# Side-chain swaps in a minibinder against a CopG family regulator

The target is a CopG family transcriptional regulator from Thermodesulfobacteriota, or possibly one domain of it.

Target sequence: MASFYGVIHKTEDSDYGLSFPDLPGCITAGSSLEELEVMAKEALTLHLEGMAEDCETIPEPSNYKTIARKHEHDFDFFGITLITIATVQKRTRVNISLAEQDLILIDTAATKLGIDRSAFLVMAGKKIALEKSITHY

Starting binder sequence: DKSFKELIKLLKKHSSSKRYTVVFRFGDKRYRVKFWLDDFKDDGDEKFFVFHLKSKGKDYFISSDSDEWLSANDDDDDEAIEMFEIALEKAIQ

A model of the two together, with the target as the first chain:
């Protein structure tokens, strides 16, 4: 899940506009707040997908207070809403060099689990990374 | 009309956003437009820009030439140029 705050702007003569301060260039509009939410989720999804395709780092979302301090005094400020979408996952190819004995052990273990080599390596790396007390030795 | 001069002001004034994603409704249609600057050339007295516009799975290349916006595709598509102008205006705001 990825969540970013959207800043909503509106005047009496306009539709609702929404932009993401943490994602410059990600913009949408809607004729109602319900439509705006739908459009904002779509815009966020497309923008993050494009960043992933270009191998760009997705920035850490700012908190509500930071966003509010920057925007609450805009003359057309309407409000702030949190937009949440499913996380975009990009695959990256890497080349690694391994001792042949180590590769055999890795592939044997992956086969026992019914997964491919890449899936095994990711699972093992995440398991070790999430065990911050590696001192358990 | 003012698109070339506004584009120059936009590029000088706004930070180096390399990507714009604009989702909006115009009439009964919903547009999902991505655009980014593909090329920039400064040939002394003349500046030349190419924007890559992607909409509905189609790719368009829109260039400035002598203060006009032109599609670089064989099909000169006024709807694509209009979508680009609307998207650029929204991105400025």
């Amino acid at each position: 899940m990825a969540s970013f705050y959207g800043v909503i702007h509106k005047t009496e003569d306009s539709d609702y506009g929404l932009s993401f301060p943490d994602l410059p260039g990600c913009i949408t509009a809607g004729s109602s707040l319900e439509e705006l939410e739908v459009m904002a989720k779509e815009a966020l999804t497309l923008h993050l997908e494009g960043m992933a395709e270009d191998c760009e780092t997705i920035p850490e979302p700012s908190n509500y207070k930071t966003i509010a301090r920057k925007h609450e005094h805009d003359f057309d400020f309407f409000g702030i809403t949190l937009i949440t979408i499913a996380t975009v996952q990009k695959r990256t190819r890497v080349n690694i060099s391994l001792a042949e004995q180590d590769l055999i052990l890795i592939d044997t273990a992956a086969t026992k689990l019914g997964i491919d080599r890449s899936a095994f390596l990711v699972m093992a790396g995440k398991k070790i990374a999430l065990e911050k007390s590696i001192t358990h030795y | 009309d003012k698109s070339f001069k506004e584009l120059i002001k936009l590029l000088k004034k706004h930070s180096s956003s390399k990507r714009y994603t604009v989702v909006f409704r115009f009439g009964d249609k919903r547009y999902r437009v991505k655009f980014w600057l593909d090329d920039f050339k400064d040939d002394g007295d003349e500046k030349f820009f190419v924007f890559h516009l992607k909409s509905k799975g189609k790719d368009y290349f829109i260039s400035s030439d002598s203060d006009e916006w032109l599609s670089a595709n064989d099909d000169d598509d006024d709807e694509a140029i209009e979508m680009f102008e609307i998207a650029l205006e929204k991105a400025i705001q």

All structures and binding effects described here are predicted by computer, not measured.

1. What does Arg19→Met/Lys90→Ser do to the starting binder? The mutant is a poorer predicted binder, so the start remains the parent, the best design so far. Binder Arg19, in a loop, lies against target His47, Gly50 and Met51 and forms salt bridges with Asp54 and Glu56, while Lys90, in the binder's second helix, only grazes target Ile27. Methionine cannot make those bridges, but the mutant has no reliable bound model, and neither swap can be blamed alone.

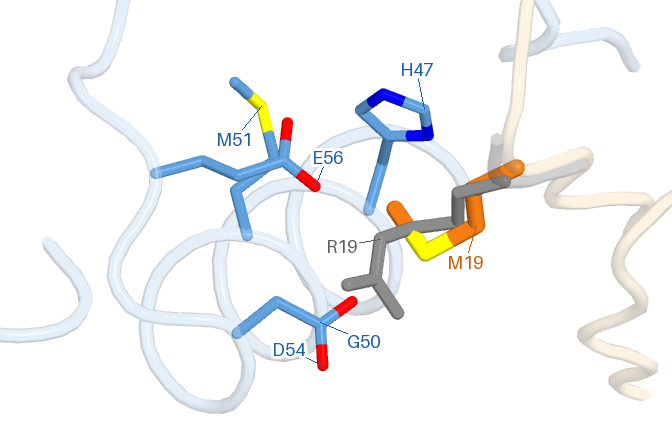
Arg19→Met beside target His47, Gly50, Met51, Asp54 and Glu56, with the old side chain gray, the new one orange and target residues blue. Here and below, any dashes link polar atoms that lie close in one sampled model; the text goes by what most predictions agree on, which may be fewer bonds.

2. How does Thr21→Gly/Arg25→Lys fare in the binder's first strand? It underperforms in silico and is dropped. The backbone of Thr21 pairs with that of target Gly25 and Ile27, and the residue also touches target Leu46 and hydrogen-bonds to His47. Binder Arg25 forms a salt bridge with target Glu35. The mutant cannot be placed with confidence. Lysine keeps the charge, so glycine, which removes a side chain and loosens strands, is the likelier cause.

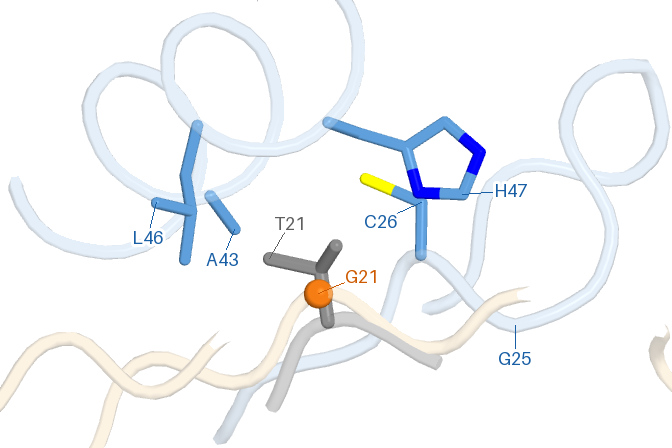
Thr21→Gly among target Gly25, Cys26, Ala43, Leu46 and His47.

3. What follows from Val23→Tyr, on the same strand? This swap is expected to reduce affinity, and the parent stays. Val23 makes backbone hydrogen bonds to target Ile27 and Thr28 and nestles against Met39, Glu42 and Ala43 on a target helix. No dependable complex emerges with tyrosine, which is probably too bulky for this space.

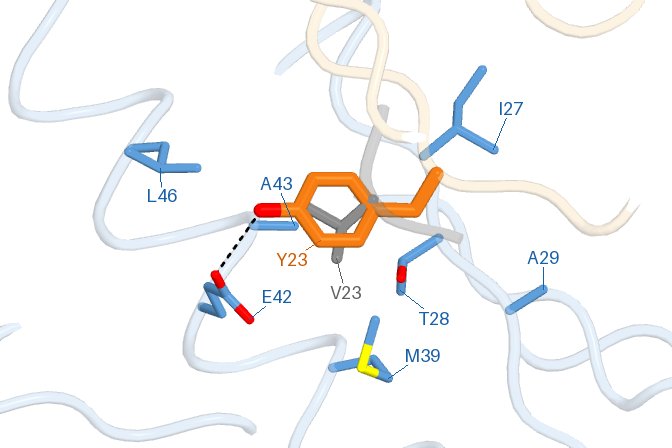
Val23→Tyr with target Ile27, Thr28, Met39, Glu42, Ala43 and Leu46.

4. And Tyr20→Arg? The modelled interaction gets weaker, so tyrosine is retained. In the parent, this first-strand residue rests on target Gly25, where the lack of a side chain leaves the backbone open to a flat ring. A flexible, charged arginine may cover that spot less well, though the mutant's position on the target is uncertain.

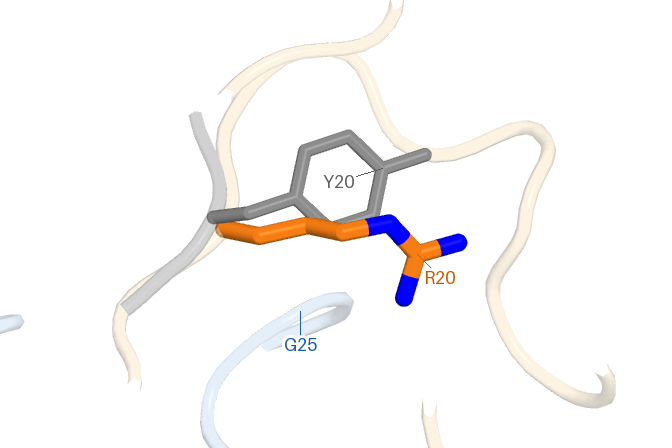
Tyr20→Arg next to target Gly25.

5. How does Arg19→Met/Lys90→Phe compare with the parent? It performs about the same in silico and is not carried forward. The binder shifts on the target: Met19 touches target His47 and Gly50 without arginine's salt bridges, and binder Phe90 meets target Ala29. This mutant differs from the first only at position 90, so phenylalanine's new contact may offset a loss at position 19.

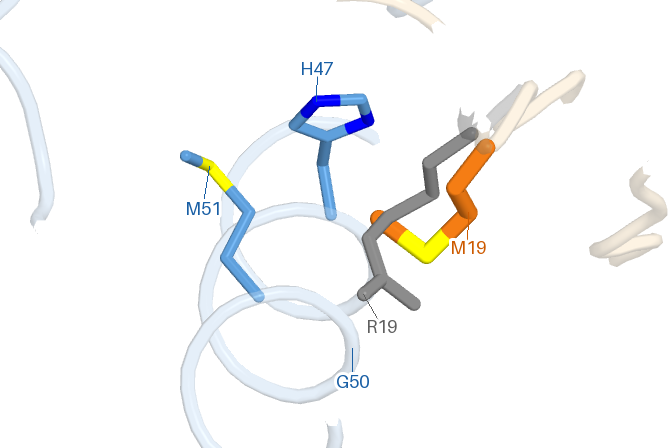
Arg19→Met near target His47, Gly50 and Met51, with the old binder laid onto the new pose.

6. What is the effect of Phe24→Met? It yields a poorer predicted binder, which is set aside. Phe24, in the first strand, hardly reaches target Met39, and the mutant has no trustworthy bound arrangement, so the contacts do not explain the result. The ring may instead support the binder's own fold.

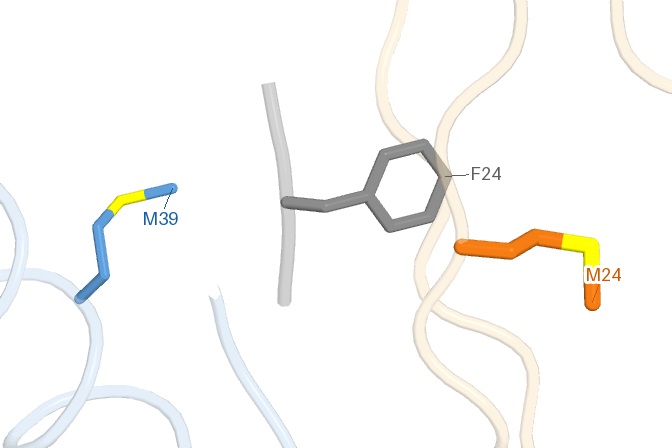
Phe24→Met near target Met39, with the mutant laid onto the parent's pose.

7. What happens with the loop swaps His14→Gln/Arg19→Phe? The mutant outperforms the parent in silico by a wide margin and replaces it. Phe19 keeps the contacts with target His47, Gly50 and Met51 while giving up the salt bridges, and position 14 has no consistent target contact before or after. Elsewhere, binder Lys18 reaches target Glu56, and binder Lys34 trades target Leu46 for a salt bridge with Glu53. A rigid ring plausibly suits the flat patch that Gly50 leaves on the target helix, but neither swap is tested alone.

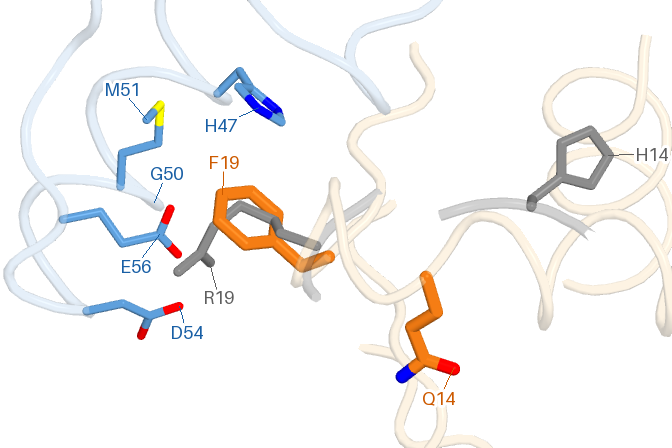
Arg19→Phe and His14→Gln, with target His47, Gly50, Met51, Asp54 and Glu56.

8. Where does Thr21→Leu take this new parent? The modelled interaction gets much weaker, and threonine stays. No convincing complex is found for the mutant. Leucine cannot reproduce threonine's hydrogen bond to target His47, and its larger side chain may crowd target Leu46 and disturb the strand pairing. Together with the earlier glycine mutant, this suggests a need for a small, polar, β-branched residue.

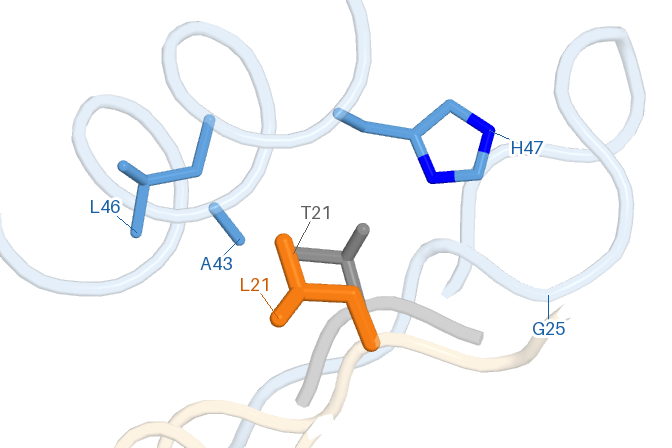
Thr21→Leu among target Gly25, Ala43, Leu46 and His47.

9. What about Glu6→Met, in the binder's first helix? The swap is expected to enhance affinity and is kept. Glutamate has no lasting contact with the target, whereas methionine settles among target His9, Lys10, Ser14, Asp15, Gly17 and Ala29. Binder Lys2 also gains contact with target Asp13 and Ser14 and a backbone hydrogen bond to Asp15. A flexible nonpolar chain probably fills a hollow whose acidic rim would repel glutamate, anchoring the helix.

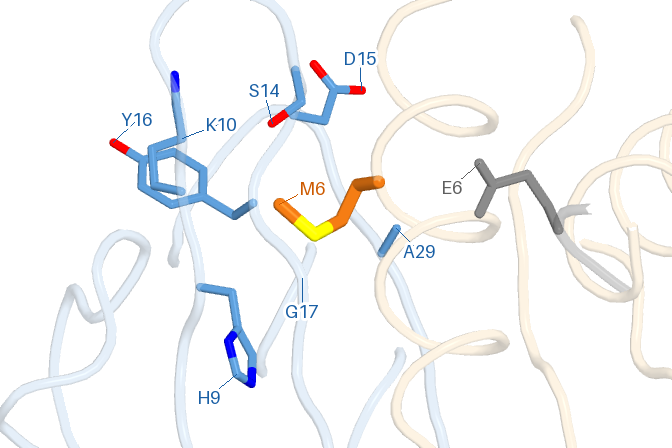
Glu6→Met among target His9, Lys10, Ser14, Asp15, Gly17 and Ala29, with the old binder laid onto the new pose.

10. What comes of Arg30→Gln, in the second strand? Predicted binding is essentially unchanged, and the parent keeps arginine. Glutamine still touches target Met39 but loses the salt bridge to Glu42, while binder Leu7 picks up target Ile27. The bridge seems dispensable, perhaps because binder Arg32 also pairs with target Glu42.

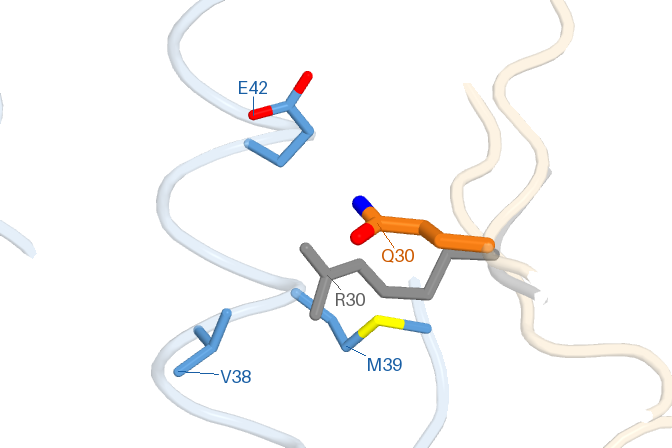
Arg30→Gln beside target Val38, Met39 and Glu42.

11. How does the binder respond to Met6→Gly/Arg25→Asn? The mutant underperforms in silico and is discarded. Glycine loses all of methionine's packing, and the contacts of binder Lys2, Leu10 and Gln14 with target Asp15, His9 and Gly25, respectively, also suffer. Binder Asn25 replaces the salt bridge to target Glu35 with a hydrogen bond and touches Met39. Emptying the hollow around position 6 likely matters, although the second swap may contribute.

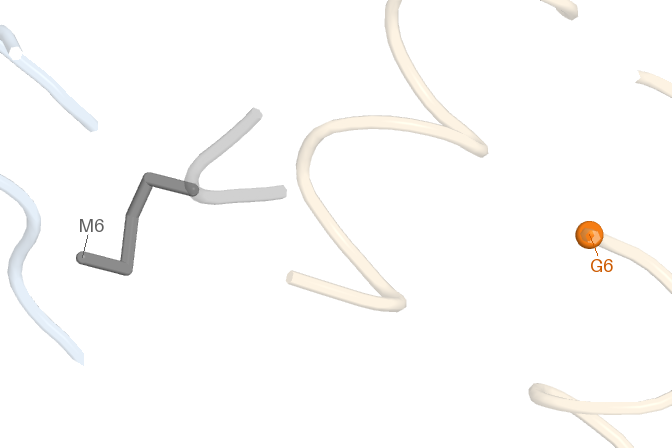
Met6→Gly, with the old binder laid onto the new pose and no target residue close enough to draw.

12. What do the strand swaps Val23→Phe/Arg32→Met bring? They make a far poorer predicted binder, so the parent stands. Phe23 keeps valine's contacts and adds target Leu46, while binder Met32 stays against that leucine but loses the salt bridge to target Glu42. Binder Met6 and Thr21 lose touch with target Ala29 and Ala43, respectively, and binder Lys34 switches from target Glu53 to Asp54. As with tyrosine, the ring may be too large to let the binder seat properly, though the lost bridge could share the blame.

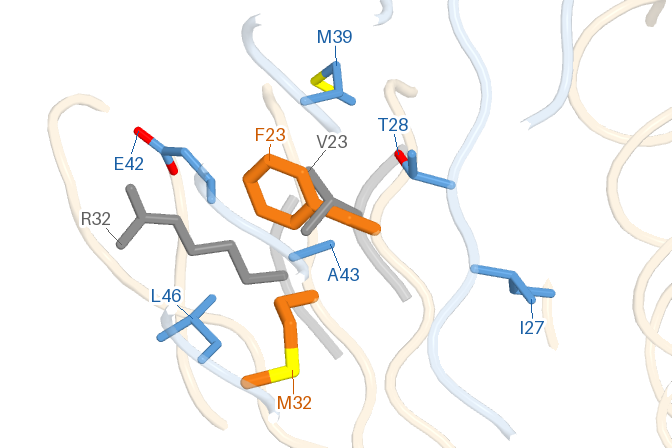
Val23→Phe/Arg32→Met with target Ile27, Thr28, Met39, Glu42, Ala43 and Leu46.

13. How does Gln14→Asn/Phe19→Met turn out? The pair is expected to reduce affinity sharply and is not kept. In the current parent, Gln14 touches target Gly25 and Ile27 and hydrogen-bonds to the Gly25 backbone, but the shorter asparagine retains only Ile27. Binder Met19 leaves the target's His47, Gly50 and Met51 patch and merely brushes Pro24 and Gly25. Both positions lose contacts, so either could account for the drop.

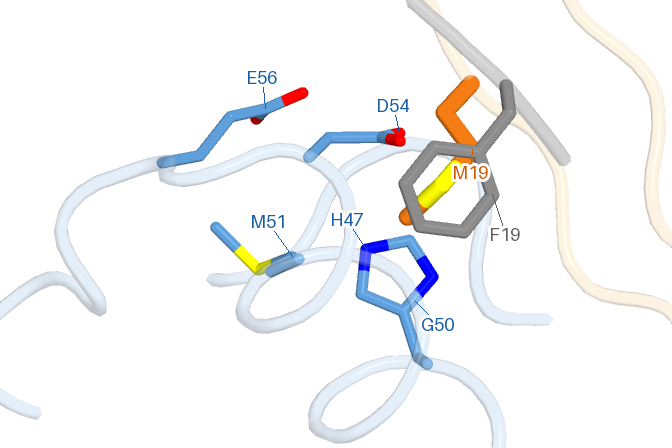
Phe19→Met with target His47, Gly50, Met51, Asp54 and Glu56.

14. What is the result of Lys9→Arg/Val50→Tyr? The modelled interaction gets stronger, and this mutant becomes the parent. In the first helix, Lys9 hydrogen-bonds to target Thr11 and pairs with Asp13, whereas arginine lies against Thr11 and forms a salt bridge with target Asp76. Binder position 50, in the third strand, makes no persistent target contact with either residue. Arginine's longer reach may explain the gain, but an effect of tyrosine on the fold cannot be excluded.

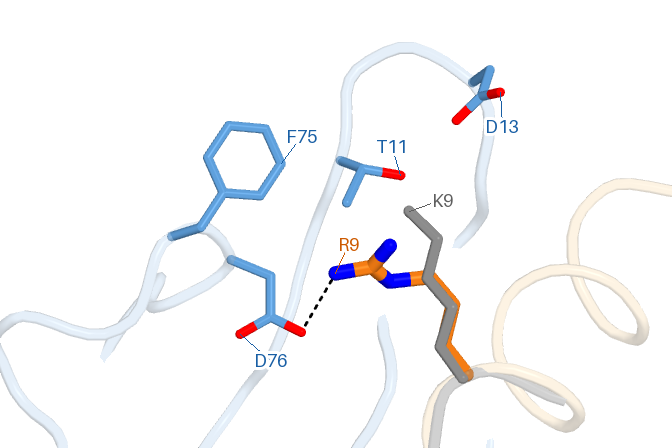
Lys9→Arg near target Thr11, Asp13, Phe75 and Asp76.

15. And Leu7→His/Val22→Ile? This mutant underperforms badly in silico, leaving the parent in place. Position 7, in the first helix, still touches target Thr28 and Ala29, and position 22, in the first strand, still touches target Ile27, so these contacts explain little. Nearby, binder Ser3 loses its hydrogen bond to target Asp15, and binder Leu10 moves from target His9 to Leu18. A polar histidine or a larger isoleucine may nudge the helix out of place.

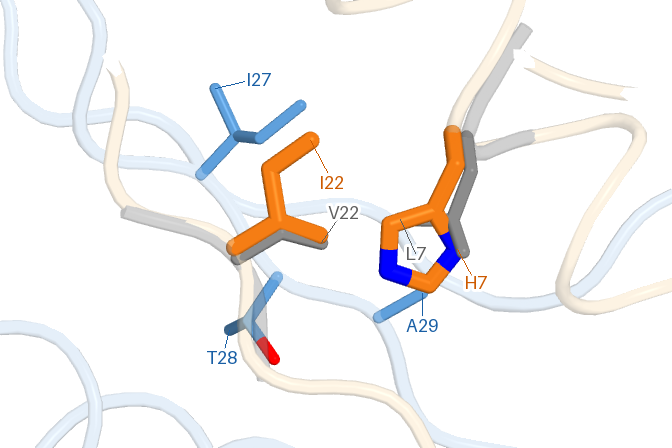
Leu7→His/Val22→Ile against target Ile27, Thr28 and Ala29.

16. What does Leu11→Val do in the first helix? It gives a much poorer predicted binder and is not adopted. Leucine presses against target Ile27, which the shorter valine scarcely reaches. Binder Arg9 also loses target Thr11 and Asp76, and binder Met6 loses target Asp15, although binder Lys13 and Lys34 find new polar partners. Valine's shorter reach and lower helix preference probably unsettle the whole helix on the target.

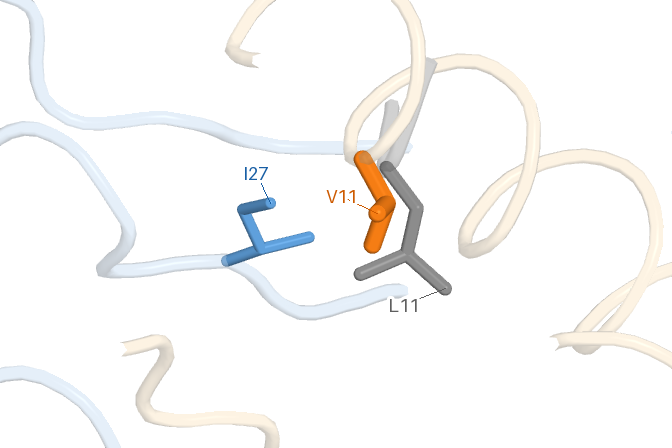
Leu11→Val beside target Ile27.

The best design overall is mutant 14, which carries Glu6→Met/Lys9→Arg/His14→Gln/Arg19→Phe/Val50→Tyr. It is a far better predicted binder than the start, and its interface is modelled with confidence.

Final binder sequence: DKSFKMLIRLLKKQSSSKFYTVVFRFGDKRYRVKFWLDDFKDDGDEKFFYFHLKSKGKDYFISSDSDEWLSANDDDDDEAIEMFEIALEKAIQ

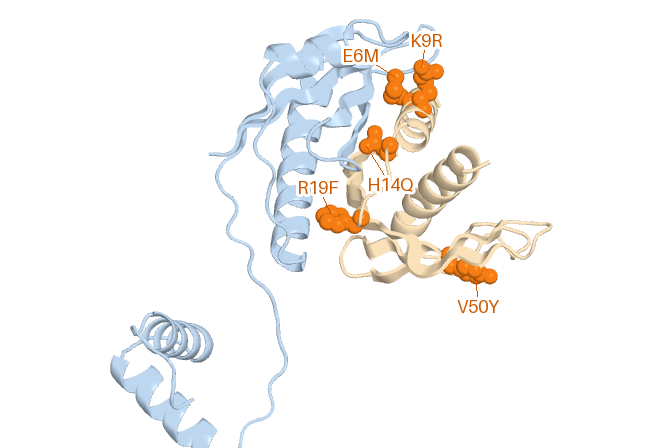
The final complex, with the target pale blue, the binder pale orange and the side chains that differ from the start as orange spheres.

What does this target want from a binder? The predictions favor a strand that pairs with the target backbone from Gly25 to Thr28, carrying compact Thr21 and Val23 toward the target helix and the Tyr20 ring over target Gly25. In the preceding loop, they favor Phe19 against target His47, Gly50 and Met51, together with Gln14. The binder's first helix does best with nonpolar Met6 in the hollow by target Gly17 and Ala29, leucines at 7 and 11 along the target strand, and probably Arg9 toward target Asp76. Basic binder residues at 25, 32 and 34 match target Glu35, Glu42 and Glu53, while the charge at 30 appears optional.

The predictions argue against aromatic bulk at binder position 23, leucine or probably glycine at 21, arginine at 20, methionine at 24 and valine at 11. Swaps at 7 and 22 also call for caution, since predicted binding can fall steeply even when their direct contacts survive.